# Mutational analysis of a minibinder against a Streptomyces primase/polymerase domain protein

The target was a Streptomyces DNA primase/polymerase bifunctional N-terminal domain-containing protein.

Target sequence: MPKSAKRAAVGAPLALPTEWLHHAAHDPQLTLDLWAAGRTAPLVAGRQWDLVRIDFTLATAVITELKARDRHVGPYVMGGAEHLMWWLLPLGAGRRLAGTPEVTVYPTGAELFVPPPGKYQGERVWVFPEADDDAPASALTSPGDFREALVAAARQLNRPRGATAGL

Starting binder sequence: GLSPEEREEDARRKARLRELLERLEELMFKPPTPEIREQGAAVLREIAATANDPEVAAKAQRMADEGEFGPVALSFLYVDVQALTR

Here is the predicted structure of the unmutated complex.
């Protein structure tokens, strides 16, 4: 498998998200090729990170709560057609979030089609928040921080947290 | 502010900002046709006129003036404005 797009992963902050995202794919070279062609490509939950989905309005409130608590906001994908956000969390976060209302935890092996970083394609776009002294932009959101922010955001939006996930 | 008049004005401003956020969300993911860009700029200007945070108002006004209507930039503004509605 050619390594022409691969960059050194050690040292200072990662230069481009494509240097680590494609390792979450079943076929990393195909992912790179699709992204180079400006097309979406599937990434697999549970290979490099856990994947969760929440609605846009709740997700923006979660971001507000994370910032208010001075916590890192890691990478996520916004979906315009669905008005959703898909969040990257460390492996194992799904068990911590299981049974949480308003959150869909993707099972290991599930695919999400994502655009190339930096482009709005397939009505989806990556967001890589700014790096800071304690965390690079590619650092993931802490599962504990995410859960705490989610509870606070849901209360702020006056959402029923005991509702069945019968969506 | 604790006066009844100030509380009522604050509540009206927050309600207006929530309405503007709903309109912004409807527009931010649509293809940026001239009509969508015009509607988006109008929403941004209303946010600038309504927000009582000078930095948020200036950001919204700048985005409207420069035609910065991309979903990432708009989502960052959305988060800032949503915080003002709390």
């Amino acid at each position: 498998m050619p390594k022409s797009a691969k960059r050194a992963a050690v040292g200072a902050p990662l230069a481009l998200p494509t240097e680590w995202l494609h390792h979450a794919a079943h076929d990393p070279q195909l992912t790179l090729d699709l992204w180079a062609a400006g097309r979406t490509a599937p990434l697999v939950a549970g290979r490099q990170w856990d994947l969760v989905r929440i609605d846009f309005t709740l997700a923006t409130a979660v971001i507000t709560e994370l910032k208010a608590r001075d916590r890192h906001v890691g990478p996520y994908v916004m979906g315009g057609a669905e008005h959703l956000m898909w969040w990257l969390l460390p492996l194992g976060a799904g068990r911590r979030l299981a049974g949480t209302p308003e959150v869909t935890v993707y099972p290991t092996g599930a695919e999400l089609f994502v655009p190339p970083p930096g482009k709005y394609q397939g009505e989806r776009v990556w967001v890589f928040p700014e790096a800071d002294d304690d965390a690079p932009a590619s650092a993931l959101t802490s599962p504990g921080d995410f859960r705490e922010a989610l509870v606070a955001a849901a209360r702020q939006l006056n959402r029923p947290r005991g509702a069945t996930a019968g969506l | 502010g604790l006066s009844p008049e100030e509380r009522e004005e604050d509540a009206r401003r927050k309600a207006r900002l929530r309405e503007l956020l709903e309109r912004l969300e409807e527009l931010m993911f649509k293809p940026p046709t001239p009509e969508i860009r015009e509607q988006g700029a109008a929403v941004l200007r209303e946010i600038a006129a309504t927000a009582n945070d000078p930095e948020v108002a200036a950001k919204a006004q700048r985005m409207a003036d420069e035609g910065e209507f991309g979903p990432v930039a708009l989502s960052f503004l959305y988060v800032d404005v949503q915080a003002l509605t709390r």

All structures and outcomes described here were computed, and none was measured.

## 1. Glu25 to Asp, Val72 to Ile, Tyr78 to Ser

With these mutations, predicted binding suffered greatly relative to the parent, here the starting design. In the parent, Glu25 packed against target Phe56 and hydrogen-bonded to His83, Val72 met target Val125 and Val127, and Tyr78 lay against target Phe56 and Thr60. The variant could not be placed reliably, leaving the cause unresolved.

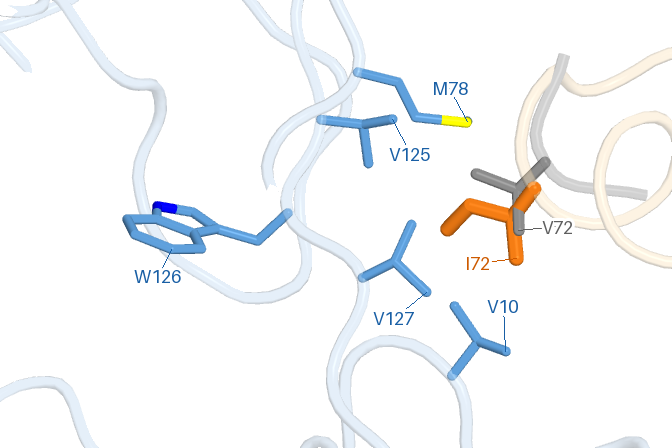
Binder Val72 to Ile near target Val125 and Val127, with the old side chain gray, the new one orange and target residues blue. Each close-up shows one of several predicted models, with close polar atoms joined by dashes; a bond that most other predictions lack is treated as absent in the text.

## 2. Glu25 to Phe, Phe29 to Ser, Val72 to Phe

Applied to the parent, these mutations strongly disfavored predicted binding, and no dependable complex emerged. The binder's loop residue Phe29 had contacted target Phe56, Met78, Gly80, His83 and Tyr120. Serine probably could not cover that surface, although its effect was not isolated.

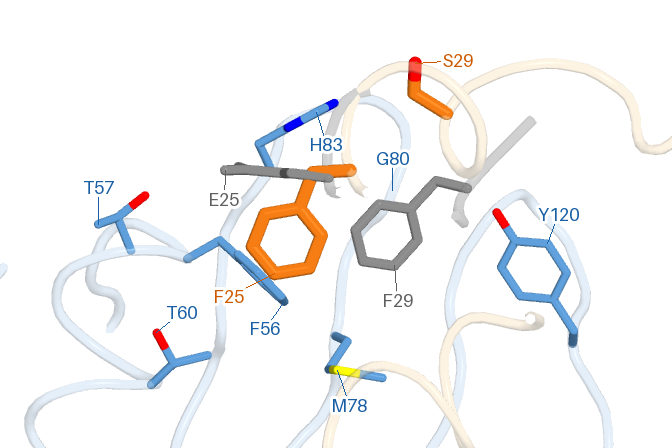
Phe29 to Ser and Glu25 to Phe, overlaid on the parent's pose, near target Phe56, Met78 and His83.

## 3. Tyr78 to Phe

This variant was predicted to bind far more weakly than the parent. The ring, on helix 4, still met target Phe56 and Thr60, but the binder shifted, and its Pro71, Val72 and Gln82 lost packing against target Tyr120, Val125 and Ala61, respectively. The hydroxyl therefore appeared to matter, though no specific contact explained why.

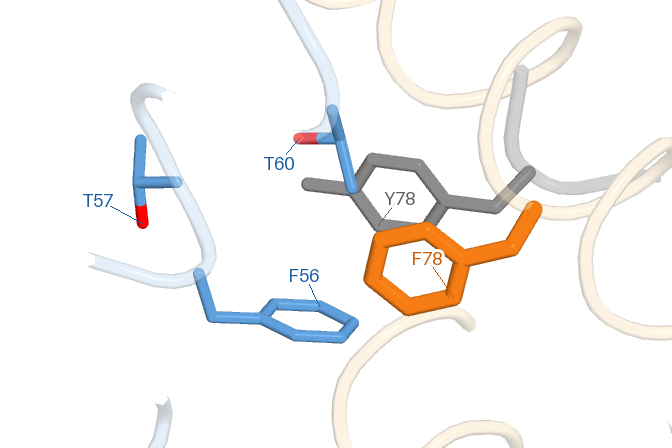
Tyr78 to Phe beside target Phe56, Thr57 and Thr60.

## 4. Phe29 to Val, Gln82 to Ile, Arg86 to Tyr

On evaluation, this binder was expected to bind much more weakly than the parent. Its placement was uncertain. The mutations removed the Phe29 ring, the Gln82 amide that hydrogen-bonded to target Thr60 and the Thr57 and Ala61 backbone, and the Arg86 salt bridge to target Glu65. Any of these losses could have contributed.

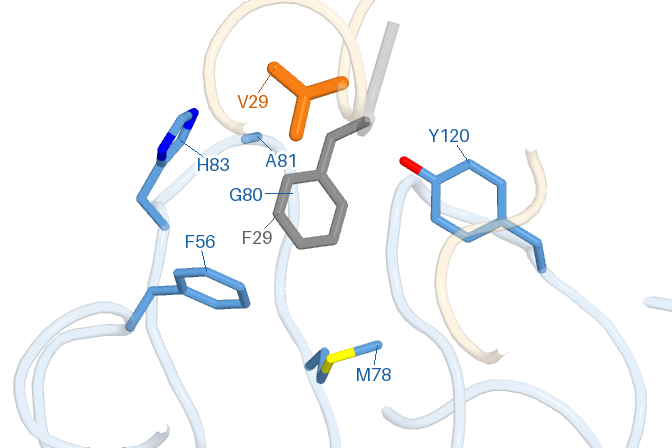
Phe29 to Val, overlaid on the parent's pose, near target Phe56, Met78 and Tyr120.

## 5. Phe76 to Glu, Tyr78 to Ile, Gln82 to Phe

Computed affinity was greatly diminished versus the parent, and the binding mode was unresolved. Binder Phe76 had rested on target Val127, a nonpolar partner probably ill suited to glutamate. Losing the Tyr78 ring and the Gln82 hydrogen bonds may have added to the cost.

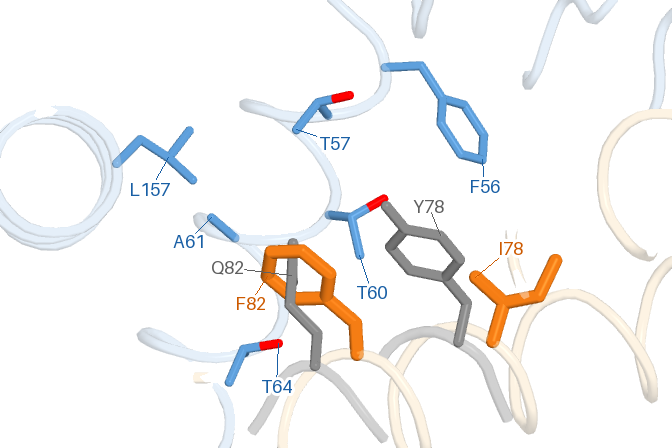
Gln82 to Phe and Tyr78 to Ile near target Phe56, Thr60 and Ala61.

## 6. Glu25 to Phe, Ala83 to Gly, Arg86 to Trp

With these mutations on the binder, predicted affinity increased, and the variant became the parent. Terminal Trp86 gave up the salt bridge but packed against target Ala61, Thr64 and Glu65 as well as Gln156. Phe25 kept the packing against target Phe56 and His83 without the hydrogen bond, while Gly83, like alanine, only grazed target Thr64. Added nonpolar contact plausibly outweighed the lost polar interactions, but no single mutation could be credited.

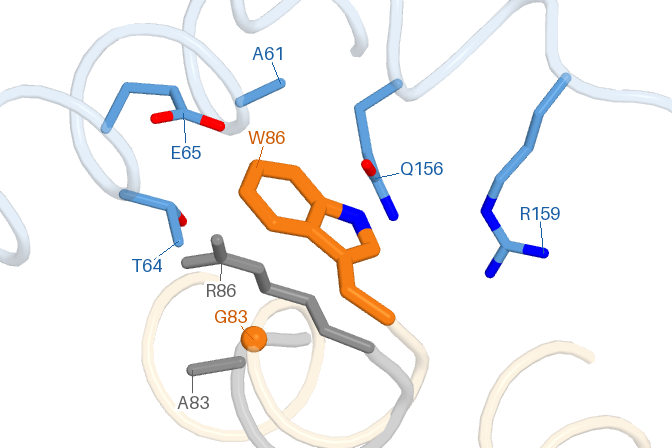
Arg86 to Trp and Ala83 to Gly near target Thr64, Glu65 and Gln156.

## 7. Arg18 to Tyr, Phe25 to Met, Gln82 to Phe

Modelled binding suffered severely with this combination, which gave no trustworthy pose. Replacing binder Arg18 removed a positive charge near target Arg159, but any relief was apparently outweighed, perhaps because Phe82 was bulky and could not hydrogen-bond to target Thr60 and Ala61.

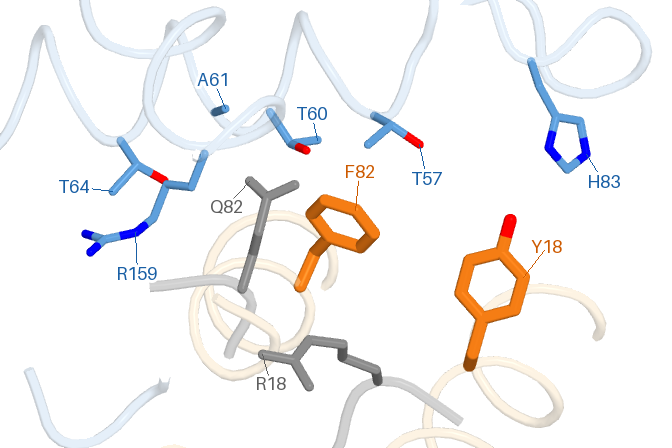
Gln82 to Phe and Arg18 to Tyr with target Thr60, Ala61 and Arg159.

## 8. Phe25 to Leu, Gln82 to Met, Trp86 to Arg

Introduced into the parent, these mutations heavily disfavored computed binding. Leu25 preserved the contacts with target Phe56 and His83. Met82, however, lost the hydrogen bonds and only brushed target Thr57 and Thr60, while Arg86 restored the salt bridge to target Glu65 but left Ala61 and Thr64. Looser contact along this target helix was a likely cause.

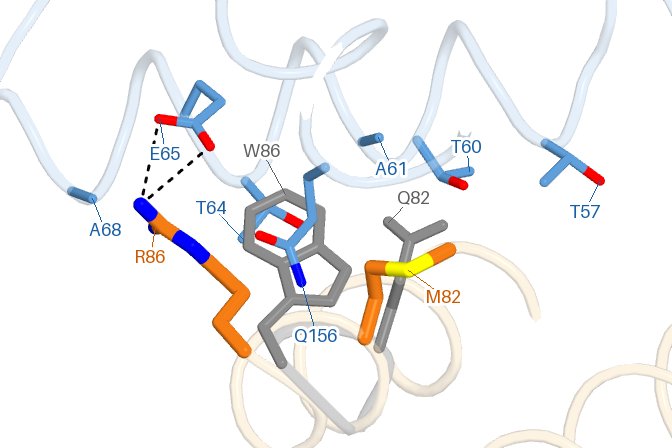
Trp86 to Arg and Gln82 to Met near target Thr60, Glu65 and Gln156.

## 9. Met28 to Ile, Val79 to Tyr, Trp86 to Arg

Against the parent, this variant was predicted to bind far less tightly. Ile28 still met target Phe56, and Arg86 paired with target Glu65. Val79 had sat against target Thr60, Ile63 and Thr64, whereas tyrosine left Thr64 and hydrogen-bonded to target Tyr76. The binder shifted, suggesting that the ring was too large for this site.

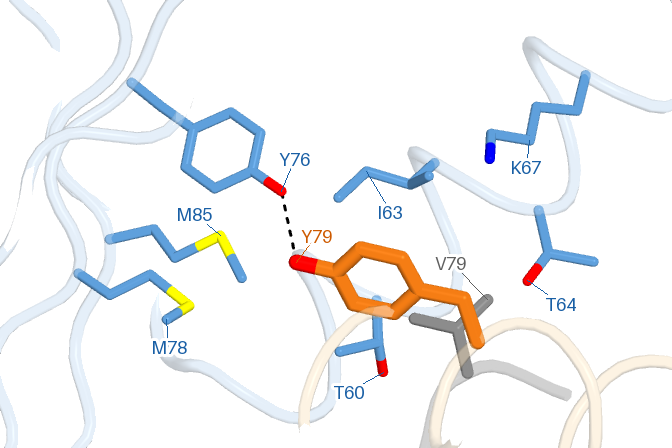
Val79 to Tyr among target Thr60, Ile63, Thr64 and Tyr76.

## 10. Phe76 to Tyr, Tyr78 to Gln, Trp86 to His

This binder was computed to bind much more weakly than the parent and had no well-defined placement. The mutations put more polar side chains at positions that had packed against target Val127, Phe56 and Ala61, respectively, which may have weakened hydrophobic contact.

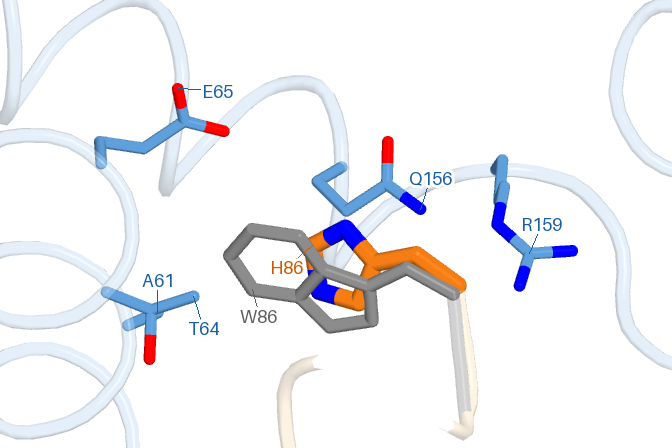
Trp86 to His, overlaid on the parent's pose, near target Thr64, Glu65 and Gln156.

## 11. Phe25 to Met, Gln82 to Leu, Trp86 to Leu

Predicted affinity was approximately retained, and the parent was kept. Met25 packed against target Phe56 and His83, and binder Phe29 regained contact with that histidine. Leu82 met target Thr60 and Ala61 without hydrogen bonds, and Leu86 touched only target Thr64. Neither Gln82 nor Trp86 was thus indispensable, possibly because nonpolar packing compensated.

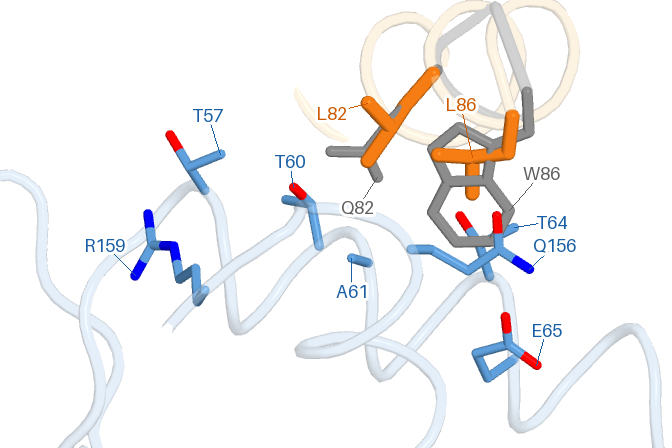
Gln82 to Leu and Trp86 to Leu near target Thr60, Ala61 and Thr64.

## 12. Val72 to Tyr

With this mutation on the binder, modelled affinity decreased sharply relative to the parent. Tyr72 kept target Val127 but left Val125 for Phe128 and Pro129. The binder moved, making new contacts around target Met78 to Gly80, while its Met28 and Phe29 lost target Phe56 and its Gln82 lost packing on target Thr60. The target strand seemed to accommodate a large ring only by displacing the binder.

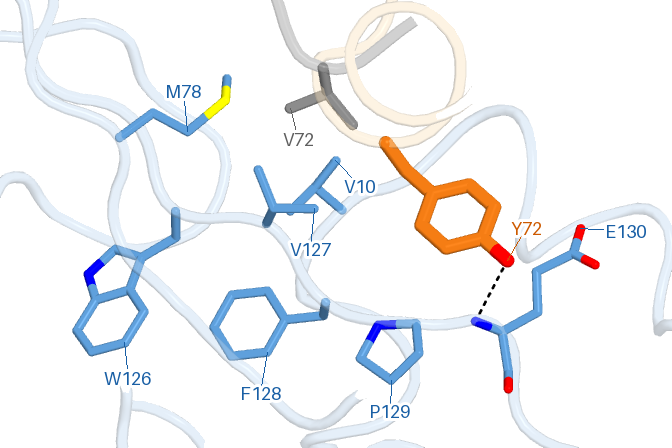
Val72 to Tyr beside target Val127, Phe128 and Pro129.

## 13. Phe29 to Asn, Phe76 to Leu, Val79 to Ser

Predicted binding suffered greatly under these mutations. Asn29 contacted only target Gly80, Leu76 left target Val127, and Ser79 hydrogen-bonded to target Thr64 but packed only against Ile63. In the shifted pose, binder Asp80 formed a salt bridge with target Lys67. The new polar interactions apparently did not repay the lost hydrophobic packing.

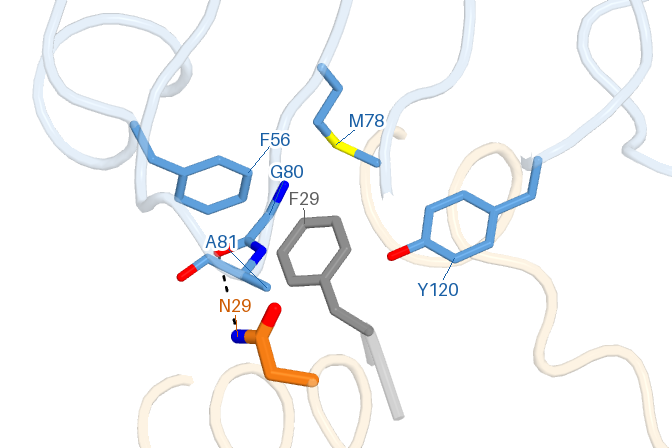
Phe29 to Asn near target Phe56, Met78, Gly80 and Tyr120.

## 14. Phe76 to Lys, Gly83 to Asn, Trp86 to Lys

Applied to the parent, this set strongly disfavored modelled binding and left the complex poorly defined. Lysines replaced the rings that had covered target Val127 and the helical surface around target Thr64, probably poor settings for a charge. The contribution of binder Asn83 was unknown.

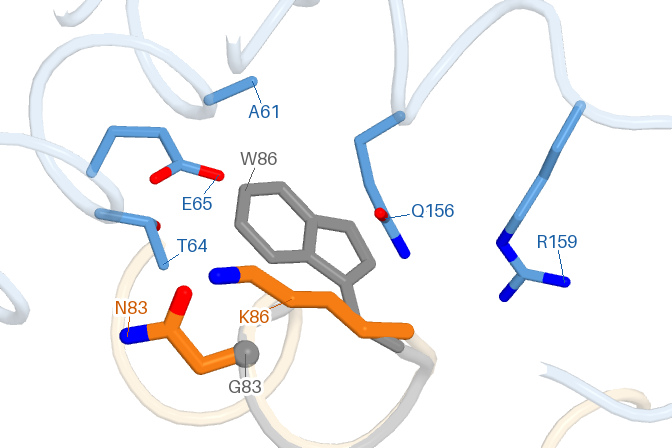
Trp86 to Lys and Gly83 to Asn, overlaid on the parent's pose, near target Thr64 and Glu65.

## 15. Phe25 to Leu

This variant was predicted to bind more tightly than the parent and replaced it. Leu25, on helix 1, kept the packing against target Phe56 and His83, and binder Phe29 regained contact with that histidine. The smaller side chain may have left room for the neighboring ring. In hindsight, the loss in variant 8 pointed to its mutations at positions 82 and 86.

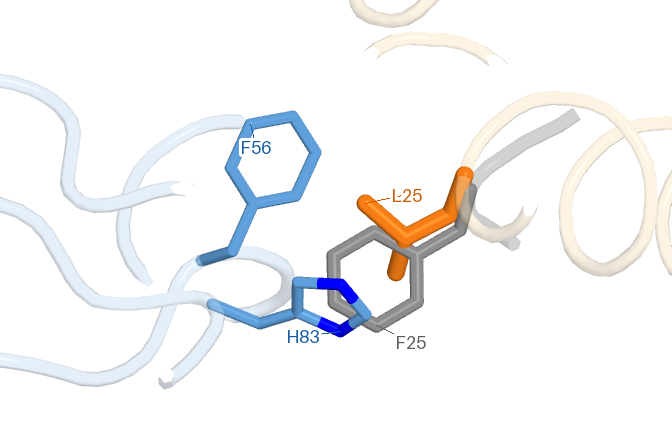
Phe25 to Leu beside target Phe56 and His83.

## 16. Ser75 to Leu

On evaluation, this binder was expected to bind more weakly than the parent. Ser75 had touched only target Met78, whereas leucine also reached target Phe56, Tyr76, Met85 and Val127. Binder Gln82, however, lost its hydrogen bond to the target Thr57 backbone and its packing against Ala61. Extra bulk may have disturbed the seating of helix 4 further along.

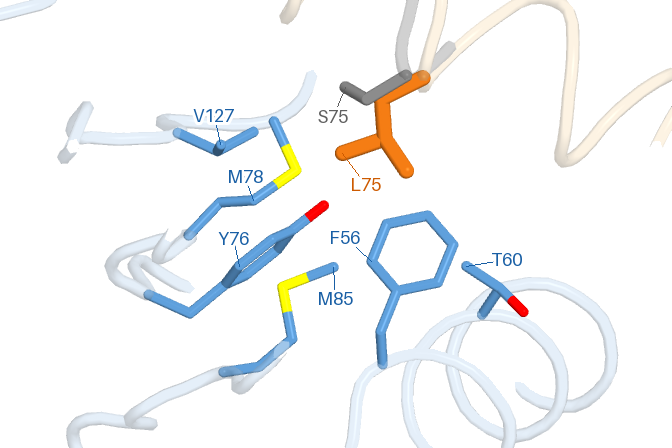
Ser75 to Leu among target Phe56, Tyr76, Met78, Met85 and Val127.

## Final design and target preferences

The best design was variant 15, predicted to bind far more strongly than the start. It carried Glu25 to Leu, Ala83 to Gly and Arg86 to Trp.

Final binder sequence: GLSPEEREEDARRKARLRELLERLLELMFKPPTPEIREQGAAVLREIAATANDPEVAAKAQRMADEGEFGPVALSFLYVDVQGLTW

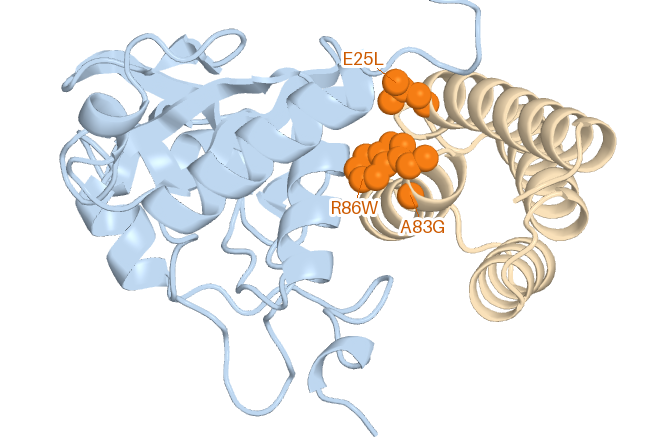
The final complex, with the target pale blue, the binder pale orange and side chains differing from the start as orange spheres.

The predictions favored a largely nonpolar interface. Binder Leu25, Met28, Phe29 and Tyr78 surrounded target Phe56, with leucine preferred to phenylalanine at 25 and tyrosine preferred to phenylalanine at 78. Compact Val72 and Ser75, together with aromatic Phe76, fitted the target strands bearing Met78 and Val127. Along the target helix from Thr57 to Glu65, the favored binder residues were Val79, hydrogen-bonding Gln82 and broadly packing Trp86, although leucines at 82 and 86 were tolerated alongside Met25.

The predictions disfavored added bulk at binder positions 72 and 75, even where it made new contacts. On the weaker evidence of combined mutations, they also argued against a large ring at 79, small or polar replacements for Phe29, and a charge at 76.